# Shaping a minibinder for a YlbF family regulator

How do you cover a greasy protein surface without stranding the polar groups scattered through it? That is the problem posed by this site on a YlbF family regulator from Eubacteriales. Its helices and loops mix aromatic and aliphatic side chains with charges and amides, which need new partners if a binder displaces their water.

Target sequence: MDRIIEKNLEALVYAVKNSQEYAEYQRIRELVHADPEKEKAIHEFRRRNFELHMRRDVDLFTETDRLEREFAPLRAEPYVNEYLAAELAVCRMVQHINYRLMEEIEFDLGFE

Starting minibinder, 65 residues: MSEEIEMLIIFLVLLIAQVFEKRGYLLTFDDLNKVYKEIKEIVEKNNMNPEELRKFGKEILKKYS

Folding the sequences together gives this model.
Amino acid sequence: MDRIIEKNLEALVYAVKNSQEYAEYQRIRELVHADPEKEKAIHEFRRRNFELHMRRDVDLFTETDRLEREFAPLRAEPYVNEYLAAELAVCRMVQHINYRLMEEIEFDLGFE
Amino acid sequence: MSEEIEMLIIFLVLLIAQVFEKRGYLLTFDDLNKVYKEIKEIVEKNNMNPEELRKFGKEILKKYS
């Protein structure tokens, strides 16, 4: 890999790791990891949510509402909503970087 | 697996993530890993070349749009 490219990649990673989004995620993640039952429940909620959005044979609006009601007690517990939001904020930041690179390089990958 | 195939799989996963985000669901890192593994398994099972993978990718992106 080109030395200049590697240096800039290191700088980008440093910026991400020093972002407010990343710091908040790391802080909340530690709090969630200290409570194994809460962590397990969060993972189950995310798994159910992912599986629901992969289905094509359901009323997504109705089933999402049902899932939210089922997990409302979990989401009322300390740190749970903060963790979910912080995780998505980091994911959004990284995905934005990825989309920006794909767009600016103007690679024709042949998928569209 | 060739470098071209691996690169195409990675970018296909990123494009799928963009489609889901437009639909209102942001894939988590764990979700992305699951999508990547599923696509990689299909590509390997079918011994896809780059042209076959591009066609497959177009179909997936249309399916979830």
């Amino acid at each position: 890999m080109d030395r200049i490219i590697e240096k800039n990649l290191e700088a980008l990673v440093y910026a991400v790791k020093n972002s407010q989004e990343y710091a908040e995620y790391q802080r909340i993640r530690e709090l969630v990891h200290a409570d194994p039952e809460k962590e397990k429940a969060i993972h189950e909620f995310r798994r159910r949510n992912f599986e629901l959005h992969m289905r094509r044979d359901v009323d997504l609006f109705t089933e999402t509402d049902r899932l939210e009601r089922e997990f409302a007690p979990l989401r009322a517990e300390p740190y749970v909503n903060e963790y979910l939001a912080a995780e998505l904020a980091v994911c959004r930041m990284v995905q934005h970087i990825n989309y920006r690179l794909m767009e600016e390089i103007e690679f024709d990958l042949g998928f569209e | 697996m060739s470098e071209e195939i691996e690169m195409l799989i990675i970018f296909l996963v990123l494009l799928i993530a963009q489609v889901f985000e437009k639909r209102g669901y942001l894939l988590t890192f764990d979700d992305l890993n699951k999508v990547y593994k599923e696509i990689k398994e299909i590509v390997e099972k079918n011994n896809m070349n780059p042209e076959e993978l591009r066609k497959f990718g177009k179909e997936i992106l249309k399916k979830y749009s």

The structures and binding effects here are computed rather than measured, so treat them as plausible guesses. A script chooses the mutations, all in the binder, and each variant is built on and compared with the incumbent, the best design so far.

## Variant 1: p.Tyr64Gln

The p.Tyr64Gln mutation is predicted to be tolerated, with no real gain. In binder helix 3, the tyrosine rests against target Met54 and Arg56, which glutamine only grazes. The backbone hydrogen bond from binder Lys63 to target Arg56 also disappears, suggesting that this edge contributes little. The starting design remains the incumbent.

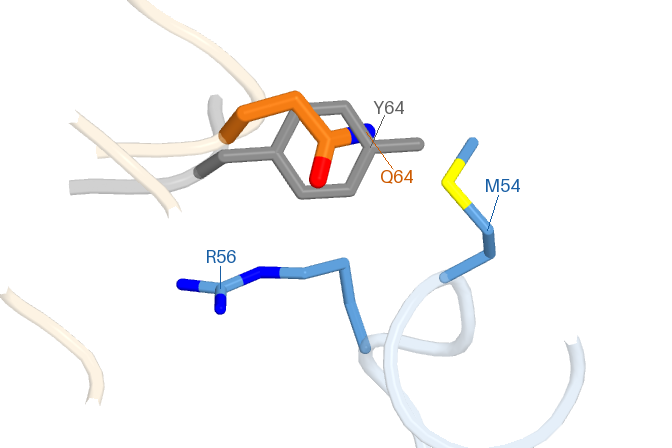
Close-up of p.Tyr64Gln, with the old side chain in gray, the new one in orange, and target Met54 and Arg56 in blue. Here and below, any dashes link polar atoms that lie close in one sampled model; only those that persist from model to model count as bonds in the text.

## Variant 2: p.Asp31Glu

With p.Asp31Glu, predicted binding is stronger. Either acid at this helix 2 position lies against target Phe50, but glutamate also forms a salt bridge with target Arg46, probably thanks to the reach of its extra methylene. The binder loop joins in: Tyr25 contacts and hydrogen bonds to that arginine, and the Leu26 backbone bonds to it too. Glu31 is carried forward.

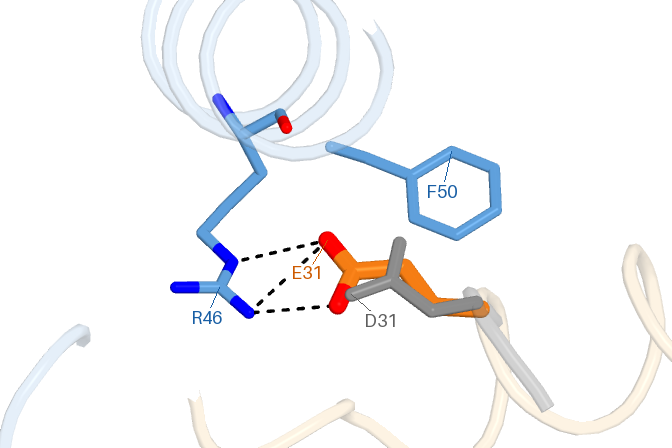
The p.Asp31Glu mutation beside target Arg46 and Phe50.

## Variant 3: p.Leu15Ile/p.Leu26Phe/p.Leu61Tyr/p.Tyr64Phe

This combination is predicted to be severely damaging. In the incumbent, binder Leu15 and Leu61 meet target Phe111, binder Leu26 lies against target Leu88 and Arg92, and binder Tyr64 hydrogen bonds to the target Met54 backbone. The variant cannot be placed reliably on the target, so its contacts are unknown. Rings in place of leucines may crowd the interface, but no single mutation can be blamed, and none is kept.

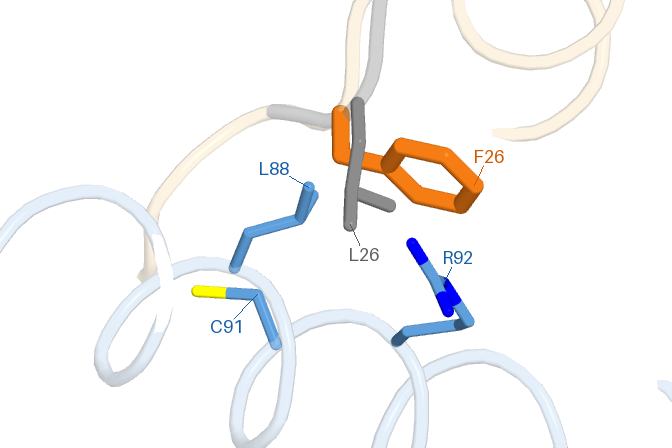
The p.Leu26Phe mutation with target Leu88, Cys91 and Arg92.

## Variant 4: p.Leu26Val

On its own, p.Leu26Val is predicted to impair binding. This loop residue keeps its backbone hydrogen bond to target Arg46 and still touches target Leu88 and Arg92, so the contacts do not explain the decline. The shorter, beta-branched valine may fill the space less well. The incumbent stands.

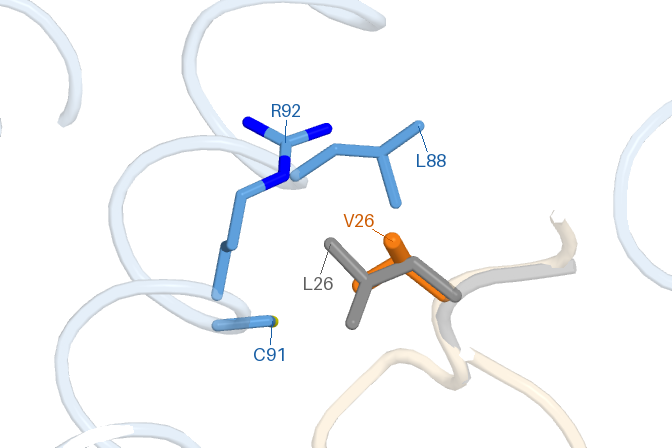
The p.Leu26Val mutation with target Leu88, Cys91 and Arg92.

## Variant 5: p.Arg54Gln

Predicted binding is essentially unchanged by p.Arg54Gln. From binder helix 3, both side chains hydrogen bond to the target Leu109 backbone and sit against target Gly110. A neutral donor apparently serves as well as a charged one. The incumbent retains arginine.

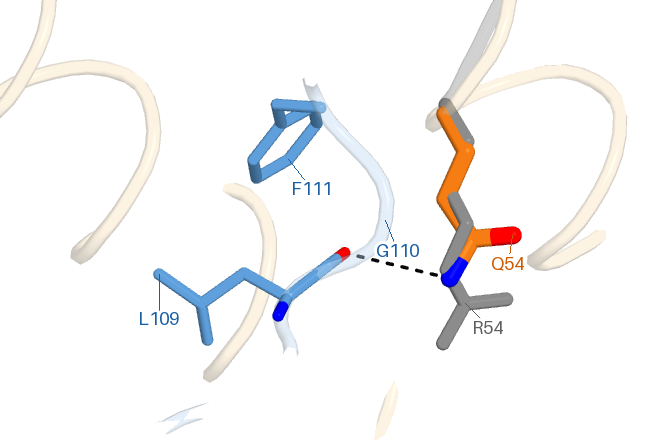
The p.Arg54Gln mutation near target Leu109, Gly110 and Phe111.

## Variant 6: p.Asn49Thr

The modelled interaction stays about level with p.Asn49Thr. Neither residue at this binder loop position makes lasting contact with the target, which probably explains the indifference. The mutation is not adopted.

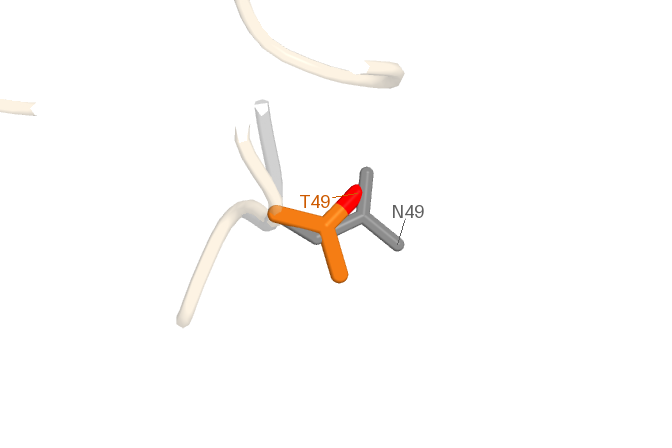
The p.Asn49Thr mutation, with no target residue close enough to draw.

## Variant 7: p.Phe11Leu/p.Tyr25Ala/p.Leu27Tyr/p.Glu31Ile

Predicted binding is far weaker with this set, and no trustworthy bound arrangement emerges. Previously, binder Phe11 covers target Met102, Phe107 and Leu109, while binder Tyr25, Leu27 and Glu31 gather around target Phe50. Alanine and isoleucine cannot replace the polar bonds that Tyr25 and Glu31 make to target Arg46. That loss is a plausible cause, though the smaller residue at 11 or the bulkier one at 27 could also matter. The set is discarded.

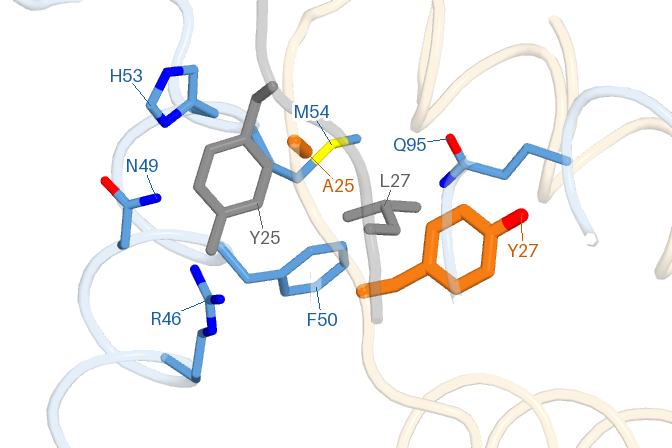
The p.Tyr25Ala/p.Leu27Tyr mutations among target residues including Arg46, Phe50 and His53.

## Variant 8: p.Leu14Ile/p.Arg23Lys/p.Lys58Ile/p.Lys63Leu

Together these mutations are predicted to be tolerated, without benefit. In helix 1, Ile14 adds target Tyr99 to its contacts with Asn98 and Met102. In helix 3, Ile58 still meets target Phe111, and Leu63 gains a backbone hydrogen bond to target Arg56. Binder Leu27 and Leu32 also engage target Gln95. However, binder Lys23 puts positive charge near target Arg56, perhaps offsetting the gains. The incumbent is unchanged.

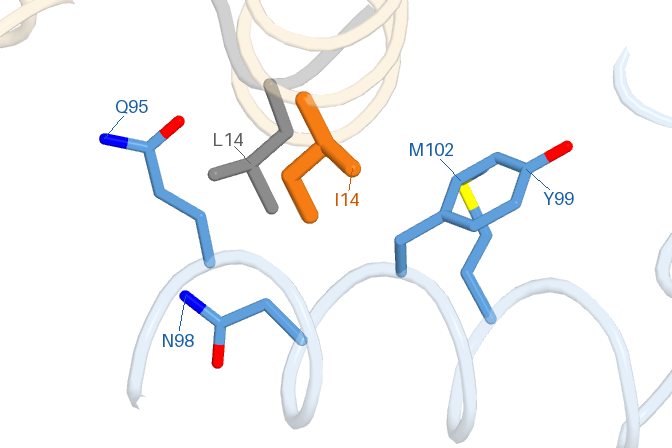
The p.Leu14Ile mutation with target Gln95, Asn98, Tyr99 and Met102.

## Variant 9: p.Gln18His/p.Leu27Met/p.Glu31Asp/p.Ile60Leu

Here the modelled interaction gets weaker. With aspartate back at 31, the salt bridge to target Arg46 is gone, as are the hydrogen bonds from binder Tyr25 to that arginine and the target Phe50 backbone. Binder His18 gains a hydrogen bond to target Tyr99, and the Met27 backbone bonds to target Gln95, while position 60 stays off the interface. Given variant 2, the shortened acid is the likeliest cause. Glu31 stays and the set is dropped.

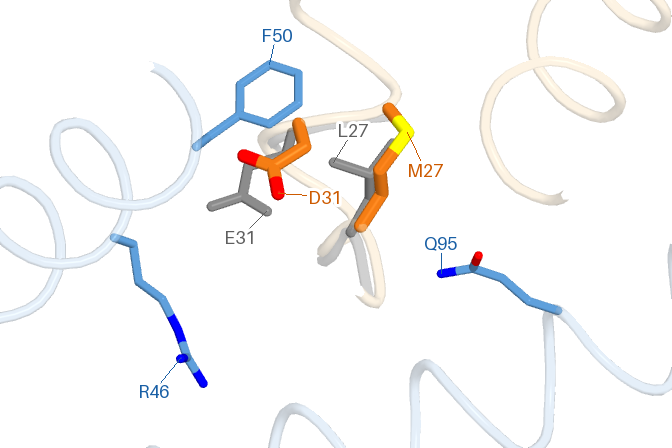
The p.Leu27Met/p.Glu31Asp mutations with target Arg46, Phe50 and Gln95.

## Variant 10: p.Leu12Ile

The p.Leu12Ile mutation is predicted to impair binding. Both isomers reach target Phe111 from helix 1, and binder Arg54 even gains contact with that ring, so the contacts offer no clear explanation. Isoleucine's different shape or lower helix propensity might be responsible. Leu12 is retained.

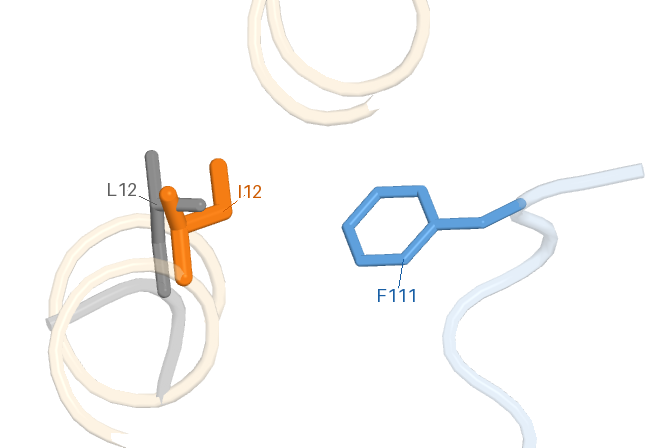
The p.Leu12Ile mutation beside target Phe111.

## Variant 11: p.Leu14Ile/p.Leu26Val/p.Leu32Ser/p.Ile42Thr

This set is predicted to improve binding. Binder Ile14 again picks up target Tyr99, and now its backbone hydrogen bonds to target Gln95. Binder Ala17 settles against that glutamine and Gln18 bonds to it, while the binder Ser65 backbone bonds to target Arg56. Val26 preserves leucine's contacts. In helix 2, Ser32 gives up a glancing touch on target Gln95, and position 42 remains out of contact.

A closer fit of helix 1 around target Gln95 may explain the gain, but no mutation earns sole credit. Notably, p.Leu26Val alone is predicted to be damaging, so its cost is either outweighed or dependent on context. All four mutations enter the incumbent.

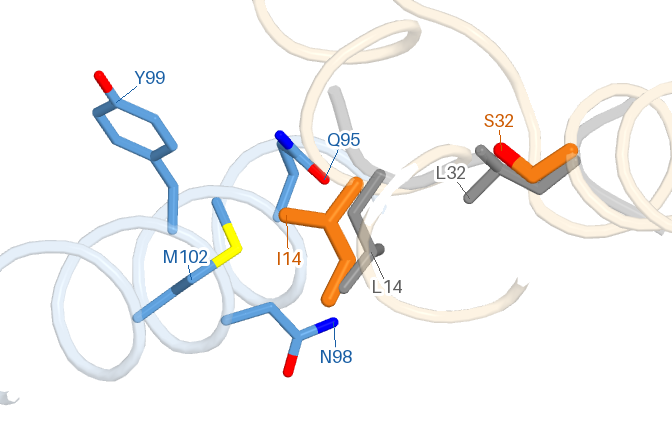
The p.Leu14Ile/p.Leu32Ser mutations with target Gln95, Asn98, Tyr99 and Met102.

## Variant 12: p.Ala17Val/p.Tyr25Phe/p.Val26Ile/p.Thr28Ile

Predicted binding is weaker with these mutations. Binder Phe25 keeps the ring contacts but, lacking a hydroxyl, loses the hydrogen bonds to target Arg46 and the Phe50 backbone. Binder Val17 still touches target Gln95, yet Ile14 and Gln18 no longer bond to it. In the binder loop, Ile26 keeps the same partners and Ile28 adds target Arg46 and Cys91. Extra hydrophobic contact seems a poor trade for these polar bonds, and the incumbent holds.

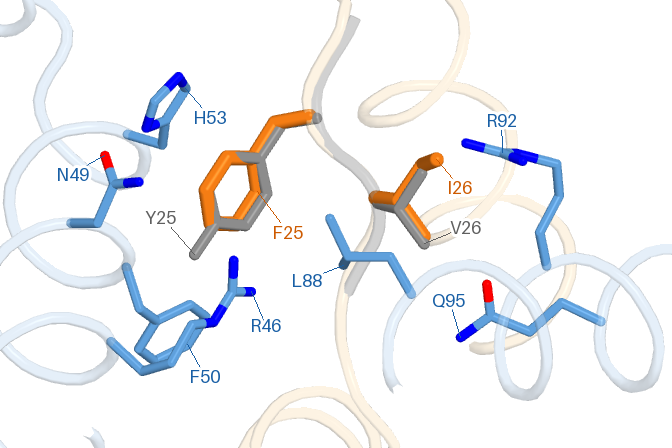
The p.Tyr25Phe/p.Val26Ile mutations among target residues including Arg46, Phe50, Leu88 and Arg92.

## Variant 13: p.Arg54Gln

On the current incumbent, p.Arg54Gln is again predicted to be neutral. Glutamine preserves the bond to the target Leu109 backbone and the contact with Gly110. Binder Met7 parts from target Phe107 at no apparent cost. The incumbent stays as it is.

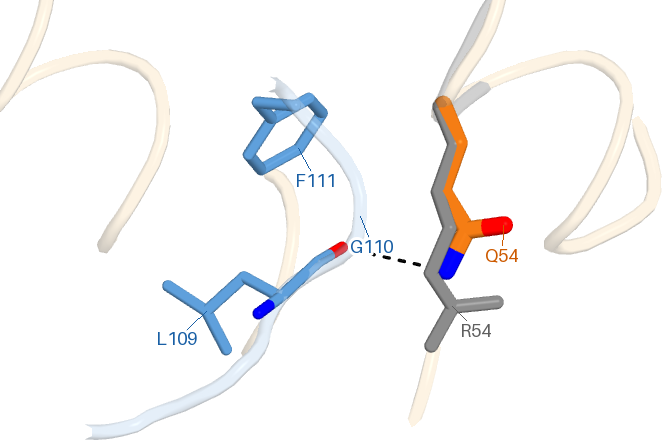
The p.Arg54Gln mutation alongside target Leu109, Gly110 and Phe111.

## Variant 14: p.Phe56Leu

With p.Phe56Leu, predicted binding hardly moves. Neither side chain at this helix 3 position steadily touches the target. The backbone hydrogen bond from binder Ser65 to target Arg56 is lost, hinting that it is dispensable. Phe56 remains.

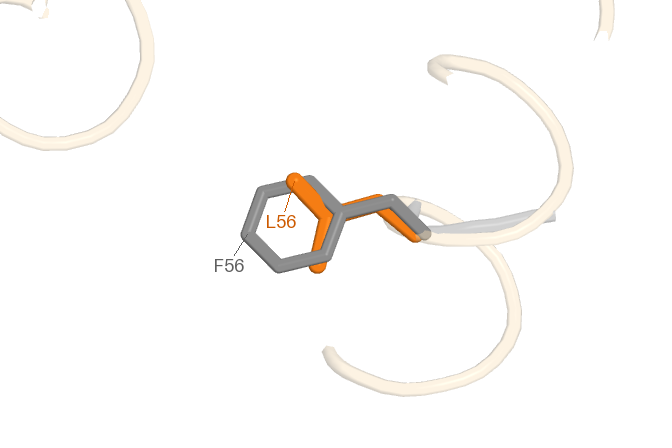
The p.Phe56Leu mutation, with no target residue near enough to show.

## Variant 15: p.Leu27Phe/p.Pro50Val/p.Arg54Gln/p.Lys55Glu

This combination is predicted to be advantageous. Binder Phe27 lies against target Phe50 as leucine does, Gln54 maintains the bond to the target Leu109 backbone, and helix 3 positions 50 and 55 stay off the interface. Binder Thr28 gains contact with target Arg46, while Ala17 leaves target Gln95 and Ser65 loses its bond to target Arg56.

These contacts do not settle the cause. Aromatic pairing at 27 or a subtle adjustment of helix 3 could help, whereas p.Arg54Gln alone makes little predicted difference. All four mutations are carried forward.

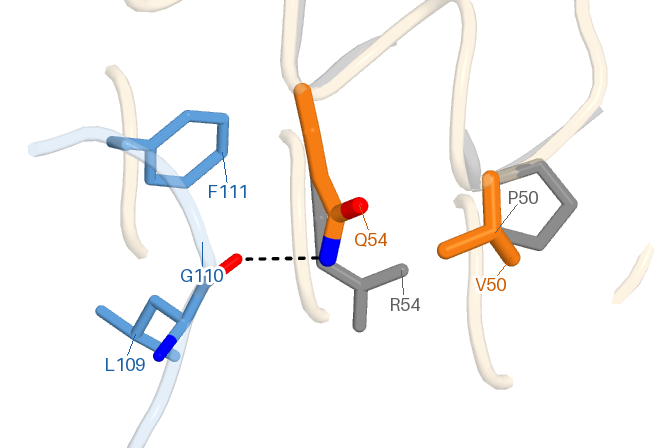
The p.Pro50Val/p.Arg54Gln mutations, shown with target Leu109, Gly110 and Phe111.

## Variant 16: p.Gln18Glu/p.Glu21Asp/p.Arg23Lys/p.Gly57Ser

The modelled interaction is about as strong as before. Binder Glu18 keeps the hydrogen bond to target Gln95, Asp21 only brushes target Arg92, and Ser57 makes fuller contact with target Phe111. Binder Lys23 trades a bond to the target His53 backbone for a position near the like-charged Arg56. Binder Thr28 also leaves target Arg46, and Tyr64 loses its bond to target Met54. These changes may be minor or may cancel, and the set is not adopted.

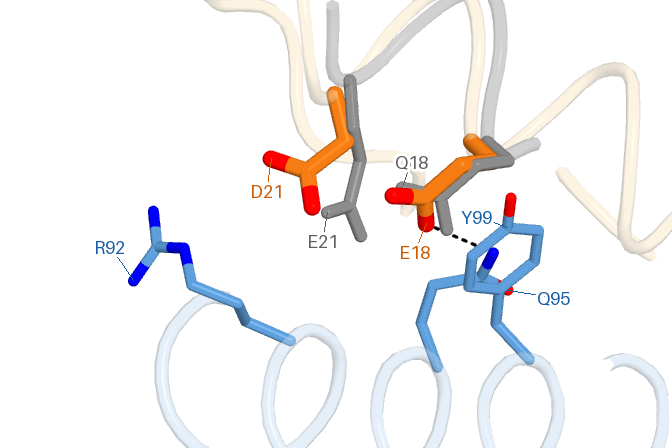
The p.Gln18Glu/p.Glu21Asp mutations with target Arg92, Gln95 and Tyr99.

## The resulting design

Variant 15 is the overall best, with far stronger predicted binding than the start and a confidently modelled interface. It carries p.Leu14Ile/p.Leu26Val/p.Leu27Phe/p.Asp31Glu/p.Leu32Ser/p.Ile42Thr/p.Pro50Val/p.Arg54Gln/p.Lys55Glu.

Final sequence: MSEEIEMLIIFLVILIAQVFEKRGYVFTFDESNKVYKEIKETVEKNNMNVEELQEFGKEILKKYS

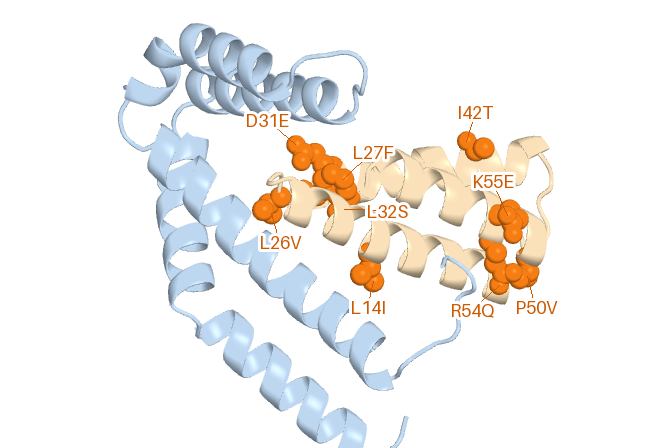
The final complex, with the target pale blue, the binder pale orange and side chains that differ from the start as orange spheres.

## What this target wants from a binder

The predictions favor broad hydrophobic coverage with well-placed polar partners. The clearest preference is glutamate at binder position 31, long enough to reach target Arg46. Tyrosine at 25 appears to complement it, offering a hydroxyl to that arginine and a ring to target Phe50 and His53. Hydrogen bonds to target Gln95, from the backbone at binder position 14 and a polar side chain at 18, also accompany stronger predicted binding.

The favored models place nonpolar binder residues 8, 11, 12, 14, 15 and 61 over the patch containing target Tyr99, Met102, Leu109 and Phe111. Binder Phe27 meets target Phe50, and Phe29, never varied, covers target Val90, Cys91 and Val94. Binder position 54 accepts either arginine or glutamine as a donor to the target backbone.

The predictions argue against shortening Glu31, putting isoleucine at 12, or introducing valine at 26 alone. Less directly, they disfavor removing the Tyr25 hydroxyl or replacing several interface leucines with bulky rings at once.